The target is a metal-binding protein from Acetobacteraceae: MPASVTHSASPPTSPPAAAEGPVLHVCTTCRRGGPAMENPPGAQLLDRLQTVLDASPQPITLRPVACLAACDRGCTAAIAMPNRWTWLLGHLGPEKAEDLLAYAKLYAASAKGTVMPSRRPASLSDMILGRVPAAKQEPS

The starting nanobody, numbered sequentially along its chain: QVQLVESGGGLVQPGRSLRLSCAASGYPLSYLSLAWYRQAPGKQRELVASIRVNGAANYADSVKGRFTISRDNGKNTVYLQMNSLKPEDTAVYYCNVKHTEYWGQGTQVTVSS

This is the structural model for those sequences.
């Protein structure tokens, strides 16, 4: 009995070709150790990323998230791509959005997702909090 | 996972108004910039309006002065108020969290006599 039921609930038009680039998870609730506020620095970072991408498109998918469990080292993000290391990033802020996107290009161009520290934008020198290897794909 | 559902489309006469709604679930809209896009048959999808986290709005030239994007974070909903509708506004309207994979299913707007 085929389990492949109809799932044609996809958007009527093609989604953007974002599957070609990395996914950048962005913690939007991050306060950088500050007080609760209506527009926290993490949400500001996402807004700046969206604005820079509007002006200078590149292959990347943003993914807002509520928490990456490292907000006291914020702002935080995580970058992932198939067959590449996933990196947990911290010490970010809205002012670093352009440099973060420049880093994401270098990450995507690296077969393993490793970027030599000397090639990273200088503003991001302390961003690396950790890494994990690419997750094993579930057999289908 | 953000799920977006558009509503409020329909058939209206030129010069009339409609208000579209984009209701979100699975994530608070208060942290997101959203956009309305539209696509007429045989044409490329085009940006209509966007709204930033701080409430700042941007509009395509073809709709400035007629359309207003707004957000109600308490209802987790973004709106597109469309006034002085013209036949060229006929399209399927979609909402999207900008530069993400999250799109609504679309709602049809048809402006004709």
């Amino acid at each position: 009995m085929p389990a492949s039921v109809t799932h044609s609930a996809s958007p009527p038009t093609s989604p953007p070709a974002a599957a070609e680039g990395p996914v950048l998870h962005v913690c939007t609730t991050c306060r950088r150790g500050g007080p609760a506020m209506e527009n926290p620095p993490g949400a500001q970072l996402l807004d700046r990323l969206q604005t820079v991408l509007d002006a200078s498109p590149q292959p990347i998918t943003l993914r807002p998230v509520a928490c990456l469990a490292a907000c006291d080292r914020g702002c935080t993000a995580a970058i992932a791509m198939p067959n590449r290391w996933t990196w947990l990033l911290g010490h970010l802020g809205p002012e670093k959005a352009e440099d973060l996107l420049a880093y994401a290009k270098l990450y995507a161009a690296s077969a393993k997702g490793t970027v030599m520290p000397s090639r990273r934008p200088a503003s991001l020198s302390d961003m690396i909090l950790g890494r994990v290897p690419a997750a094993k794909q579930e057999p289908s | 996972q953000v799920q977006l559902v558009e509503s409020g489309g329909g058939l209206v006469q030129p010069g009339r108004s409609l208000r579209l709604s984009c209701a979100a679930s699975g994530y608070p809209l208060s942290y997101l910039s959203l956009a309305w896009y539209r696509q007429a048959p045989g044409k490329q999808r085009e940006l209509v309006a966007s709204i930033r986290v701080n409430g700042a709005a941007n509009y395509a030239d073809s709709v400035k002065g007629r359309f207003t994007i707004s957000r109600d974070n308490g209802k987790n909903t973004v709106y597109l108020q469309m006034n002085s509708l013209k036949p060229e506004d006929t399209a399927v309207y979609y909402c999207n969290v900008k530069h993400t994979e999250y799109w609504g299913q679309g709602t049809q707007v048809t402006v004709s006599s």

All structures and binding outcomes here are computed predictions, not laboratory measurements.

## Round 1: N54Y

Asn54, in the binder's CDR2, only grazed the target's Asn39. With tyrosine there, predicted affinity was essentially unchanged, and the starting design remained the current lead. The ring did rest against Asn39, but this peripheral contact seemed to add little.

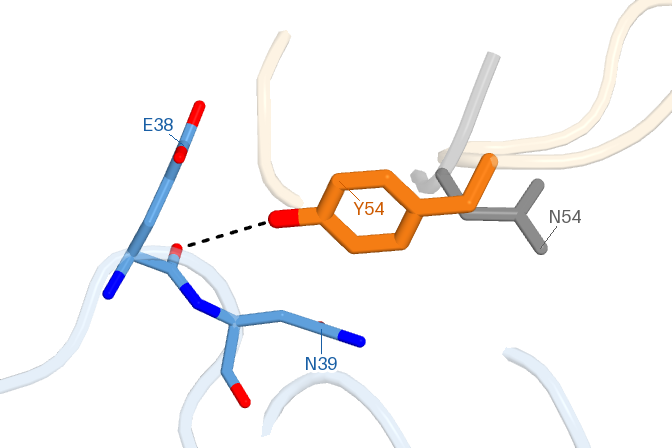
N54Y near target Glu38 and Asn39, with the old side chain in gray, the new one in orange and target residues in blue. Only one of the repeated predictions is pictured each time, with dashes for its possible hydrogen bonds; the description keeps to bonds found in a majority of the models.

## Round 2: H99M and T100M

In CDR3, His99 lay against target Gln50, Leu53, Asp54 and Leu62, hydrogen-bonding to Asp54 and pairing backbones with Leu62. Thr100 also touched Leu62. The double change came out far behind in the prediction, with no reliable placement of the binder. Methionine cannot reproduce histidine's side-chain hydrogen bond, a plausible cost, though either change could have been responsible.

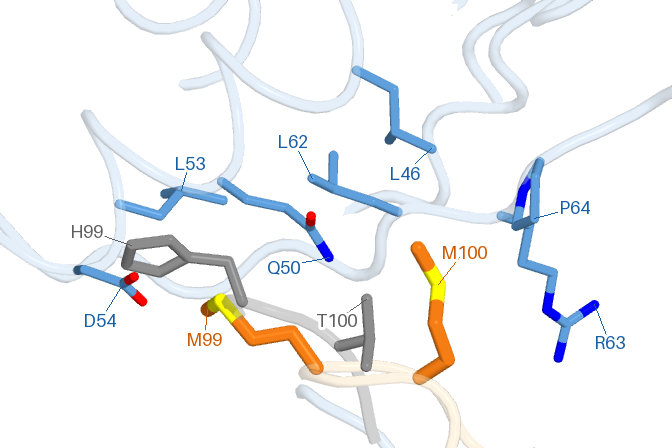
H99M and T100M with target Gln50, Leu53, Asp54 and Leu62.

## Round 3: Y31L

Tyr31 in CDR1 covered target Thr28, Thr29, Pro40 and Ala43. Leucine came out level in the prediction and was not kept. It held on to Pro40 and Ala43 while losing both threonines, suggesting that a smaller hydrophobic group was enough here.

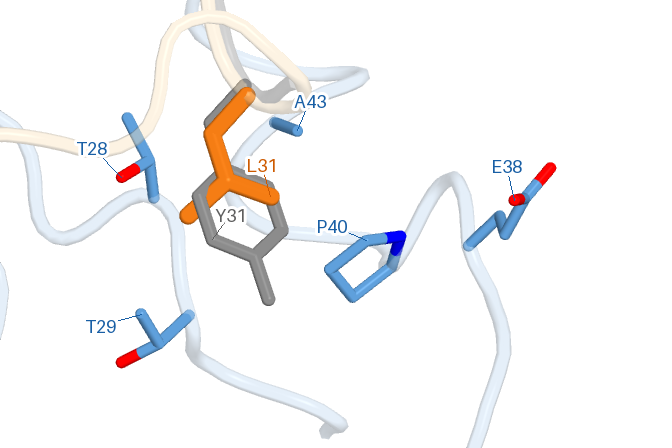
Y31L with target Thr28, Thr29, Pro40 and Ala43.

## Round 4: N54T and T100D

The binder's Asn54 skimmed target Asn39, and Thr100 leaned on target Leu62. Replacing both was predicted to destabilize the complex severely, and the binding arrangement became uncertain. Since position 54 had tolerated tyrosine, a charge beside the greasy Leu62 was the likelier problem, but neither change was tested alone.

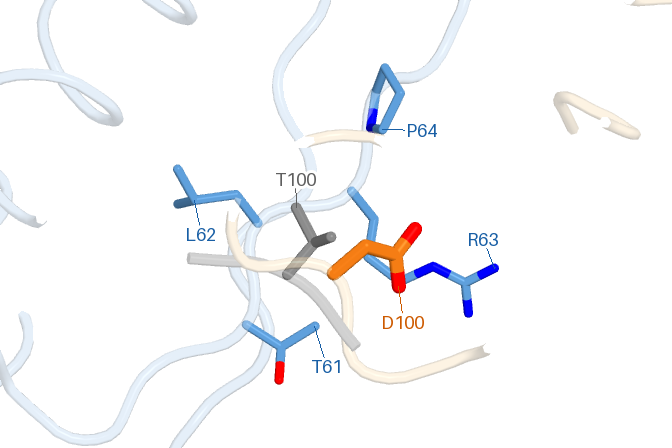
T100D beside target residues Thr61 to Pro64.

## Round 5: Y102F

Tyr102 in CDR3 made only glancing contact with target Arg63 and Pro64. Removing its hydroxyl left predicted binding about the same, so the current lead stood. Phenylalanine settled against Pro64, and the hydroxyl was apparently dispensable.

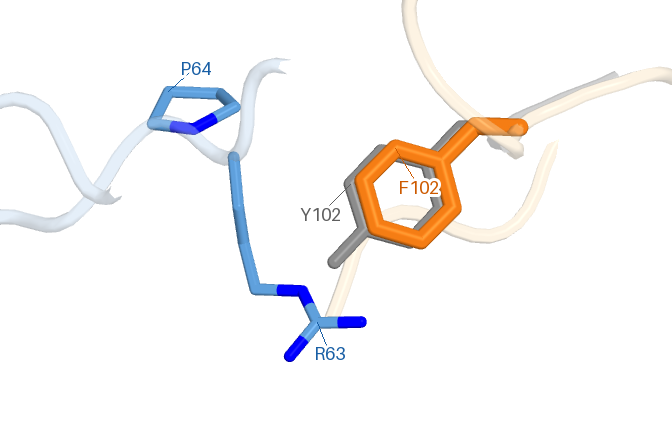
Y102F with target Arg63 and Pro64.

## Round 6: Y27G and T100K

Tyr27 in CDR1 lay along target Pro64, Val65 and Ala66, hydrogen-bonding to Thr28 and the Val65 backbone. Thr100 sat against target Leu62. This variant was predicted to bind far more weakly and had no dependable docked structure. Glycine removed a whole ring, while lysine brought a long, charged chain near target Arg63. Either could have hurt.

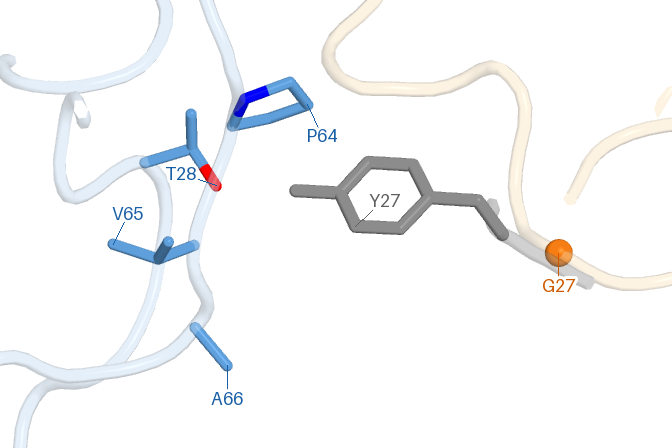
Y27G with target Thr28, Pro64, Val65 and Ala66.

## Round 7: Y27F and T100S

The same two binder residues changed: Tyr27, hydrogen-bonded to target Thr28 and Val65, and Thr100, next to target Leu62. The pair came out ahead in the prediction and became the current lead.

Phe27 gave up the hydrogen bonds but nestled against target Thr28, Pro64, Val65 and Ala66. Ser100 only brushed Thr61 and Leu62, while the binder's Glu101 gained contact with Thr61. The ring probably mattered more than its hydroxyl, and serine may have let CDR3 settle differently, but the gain could not be assigned to either change.

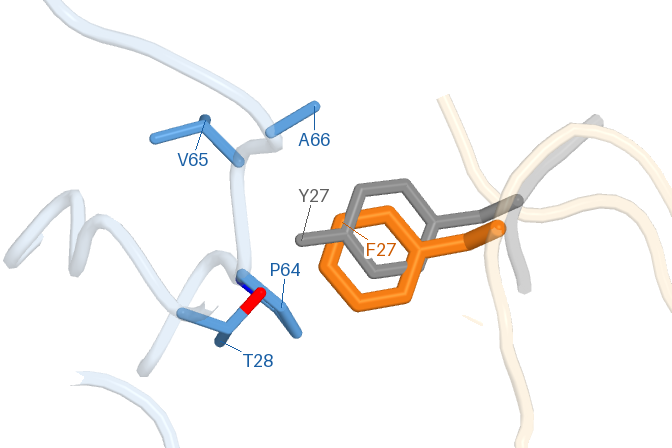
Y27F with target Thr28, Pro64, Val65 and Ala66.

## Round 8: S100R

The binder's Ser100 had only light contact with target Thr61 and Leu62. Predicted affinity decreased sharply with arginine, and the binder could no longer be placed with confidence. This single change showed that a lightly engaged position could still be restrictive. Arginine may have crowded the neighboring backbone pairing or been repelled by target Arg63.

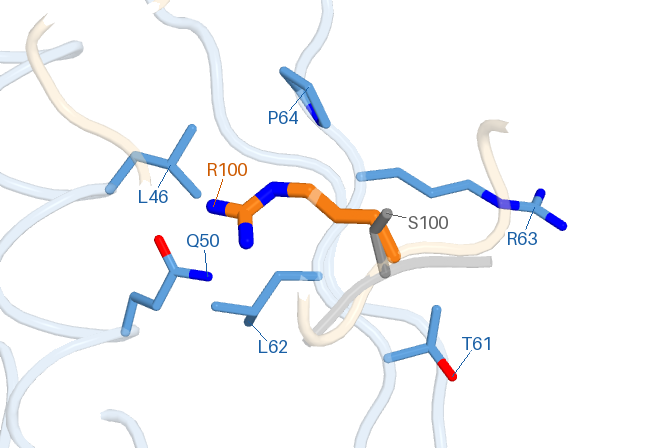
S100R with target Gln50, Thr61, Leu62 and Arg63.

## Round 9: F27V and L32W

In CDR1, Phe27 covered target Thr28 and Pro64 through Ala66, and Leu32 touched Pro64. Together the changes were predicted to destabilize the complex greatly.

Val27 scarcely reached Pro64. Trp32 contacted target Leu46, Gln50, Leu62 and Pro64, but the binder shifted, and its Ser33 lost a hydrogen bond to Gln50. The missing ring at 27, the added bulk at 32, or both may have unseated it.

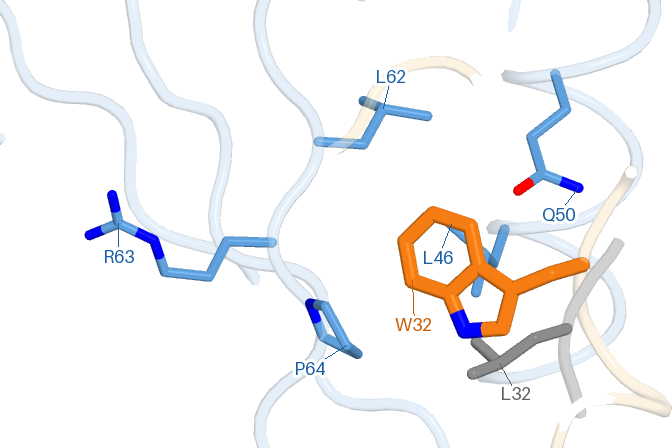
L32W with target Leu46, Gln50, Leu62 and Pro64.

## Round 10: F27H and V53N

Phe27 rested on the target's Thr28 and Pro64 to Ala66 patch, while Val53 in CDR2 sat against target Asp47. The new design was predicted to bind more tightly and took over as the current lead.

His27 kept ring contact with Thr28, Pro64 and Val65 and added a hydrogen bond to Thr28. Asn53 stayed against Asp47 and hydrogen-bonded to target Asn39 and the Ala43 backbone. Both changes put polar groups beside polar partners, a likely reason for their joint benefit.

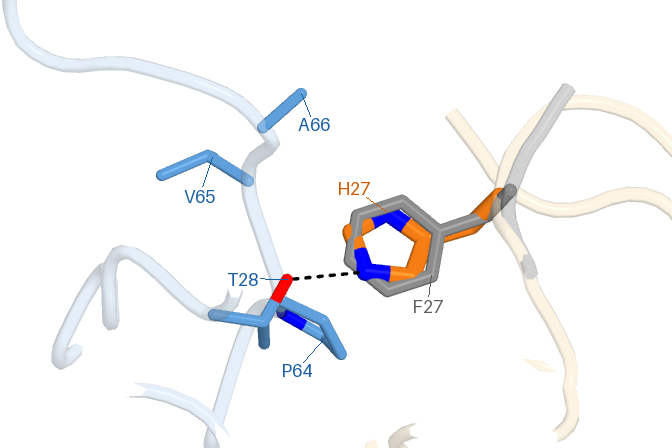
F27H with target Thr28, Pro64, Val65 and Ala66.

## Round 11: H27Y

The binder's His27 was hydrogen-bonded to target Thr28 and touched Pro64 and Val65. Restoring the original tyrosine decreased predicted affinity, so histidine stayed. Tyr27 also bonded to Thr28, and additionally reached Ala66 and the Val65 backbone, so the contacts did not explain the loss. The smaller ring may simply have fitted better.

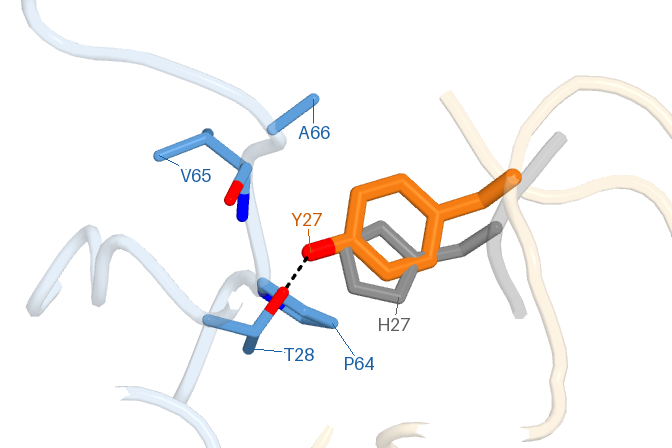
H27Y with target Thr28, Pro64, Val65 and Ala66.

## Round 12: N53T and K98A

Asn53 touched target Asp47 and hydrogen-bonded to Asn39 and the Ala43 backbone. Lys98 in CDR3 formed a salt bridge with target Asp54 and bonded to Gln50 through its own backbone. The variant fell far behind the current lead in the prediction.

Thr53 lost both hydrogen bonds and hardly met Asp47. Ala98 kept the backbone bond but could not form the salt bridge. Losing polar links at both sites was the probable cause, in unknown proportions.

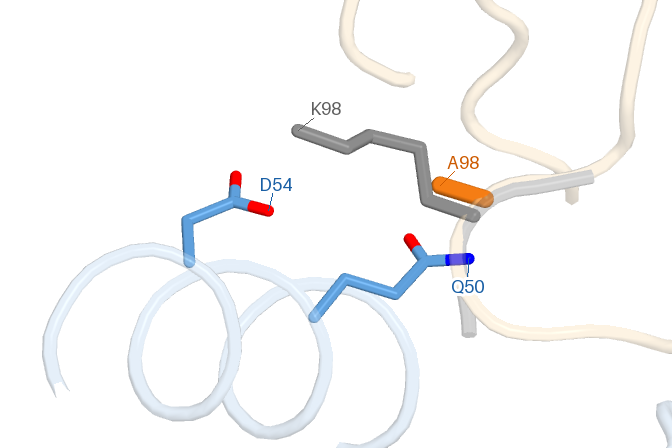
K98A with target Gln50 and Asp54.

## Round 13: N53M and S100P

The binder's Asn53 linked target Asn39 and Ala43, and Ser100 lay loosely by target Thr61 and Leu62. Predicted affinity dropped steeply, and no trustworthy complex emerged. Methionine lacks asparagine's hydrogen-bonding amide, and proline could have distorted the backbone next to His99's pairing with Leu62. Their effects could not be separated.

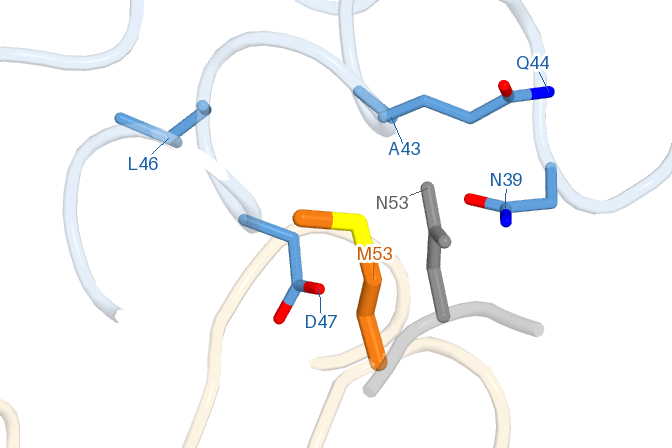
N53M with target Asn39, Ala43, Gln44 and Asp47.

## Round 14: H27Y and N53T

His27 was hydrogen-bonded to target Thr28, and Asn53 to target Asn39 and Ala43. The combination was predicted to bind much more weakly than the current lead.

Tyr27 made the same contacts as in round 11, while Thr53 again made only faint contact with Asp47. Because H27Y alone had cost less, the extra loss pointed to N53T. Threonine's short, branched side chain probably could not reach asparagine's partners.

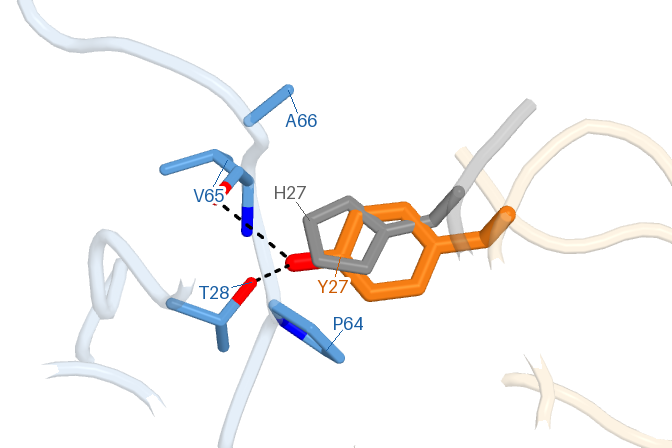
H27Y with target Thr28, Pro64, Val65 and Ala66.

## Round 15: L32F and V97I

Leu32 touched target Pro64, and Val97 in CDR3 was just within reach of target Gln50 and Pro64. This pair came out behind in the prediction.

Phe32 added contact with target Leu46, Ile97 remained marginal, and the binder's Asn53 lost its bond to Asn39. As with Trp32, extra bulk may have disturbed the fit, though the isoleucine could also have contributed.

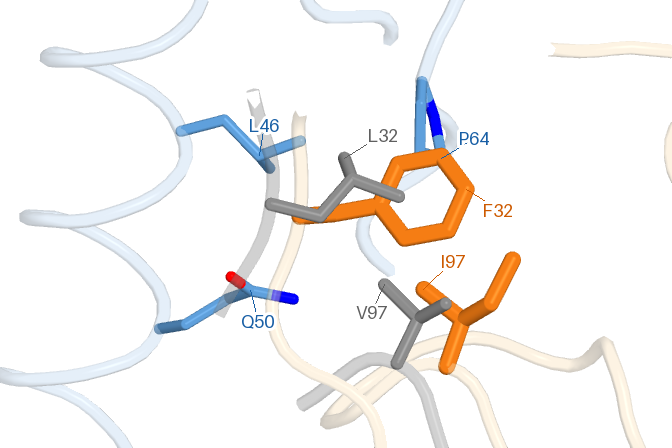
L32F and V97I with target Leu46, Gln50 and Pro64.

## Round 16: S33G

Ser33 in CDR1 hydrogen-bonded to target Gln50 through both its side chain and its backbone. Glycine was predicted to stabilize the complex, and the change was kept.

Gly33 retained only the backbone bond. The binder's Asn53 also lost its bond to Asn39, and His99 lost one to the Gln50 backbone, so the contacts offered no explanation for the gain. Glycine may have relieved crowding or allowed a more comfortable backbone shape.

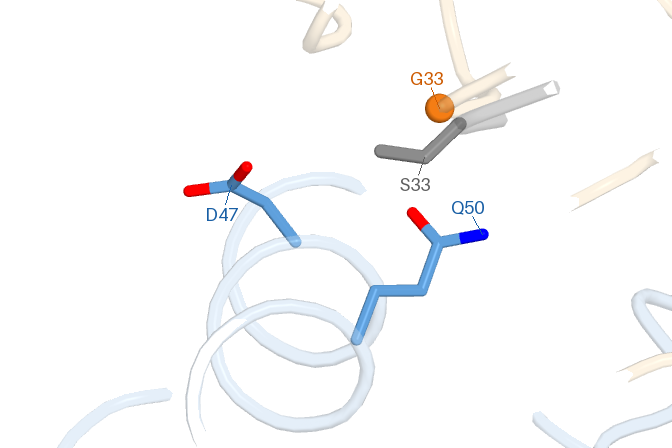
S33G with target Asp47 and Gln50.

## The resulting design

The round 16 design was the best overall, carrying Y27H, S33G, V53N and T100S. It came out far ahead of the start in the prediction, with a confidently modelled interface.

Its sequence: QVQLVESGGGLVQPGRSLRLSCAASGHPLSYLGLAWYRQAPGKQRELVASIRNNGAANYADSVKGRFTISRDNGKNTVYLQMNSLKPEDTAVYYCNVKHSEYWGQGTQVTVSS

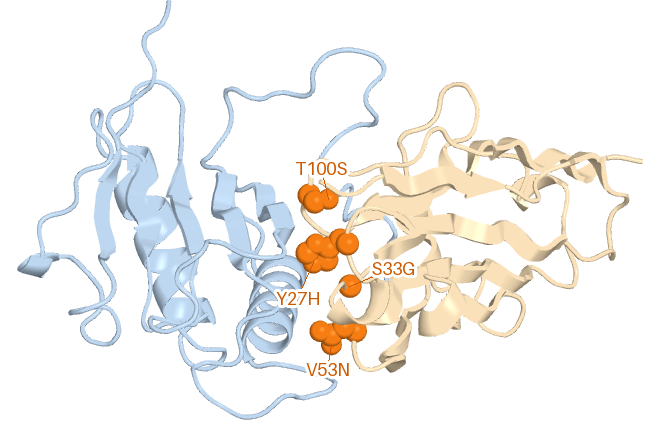
The final complex, with the target in pale blue, the binder in pale orange and the side chains that differ from the start as orange spheres.

## What the target wanted

In CDR1, the predictions favored a ring at 27 against target Thr28 and Pro64 to Ala66, with histidine preferred over tyrosine. Tyrosine or leucine served at 31 over Pro40 and Ala43. Leucine remained the choice at 32, and glycine at 33 kept a backbone bond to Gln50.

In CDR2, they favored asparagine at 53, bonded to the target's Ala43 backbone, beside the untested salt bridge from binder Arg52 to target Asp47.

In CDR3, the favored design held target Asp54 with Lys98 and His99, paired the His99 backbone with target Leu62, and bridged Glu101 to target Arg63. These roles rested mainly on modelled contacts, since none of the three was changed alone. Position 100 did best when small and uncharged, as serine or threonine.

The clearest things to avoid were arginine at 100 and threonine at 53. Other long, charged or rigid residues at 100, loss of the ring at 27 and aromatics at 32 also fared poorly in the predictions, though only in combination with other changes.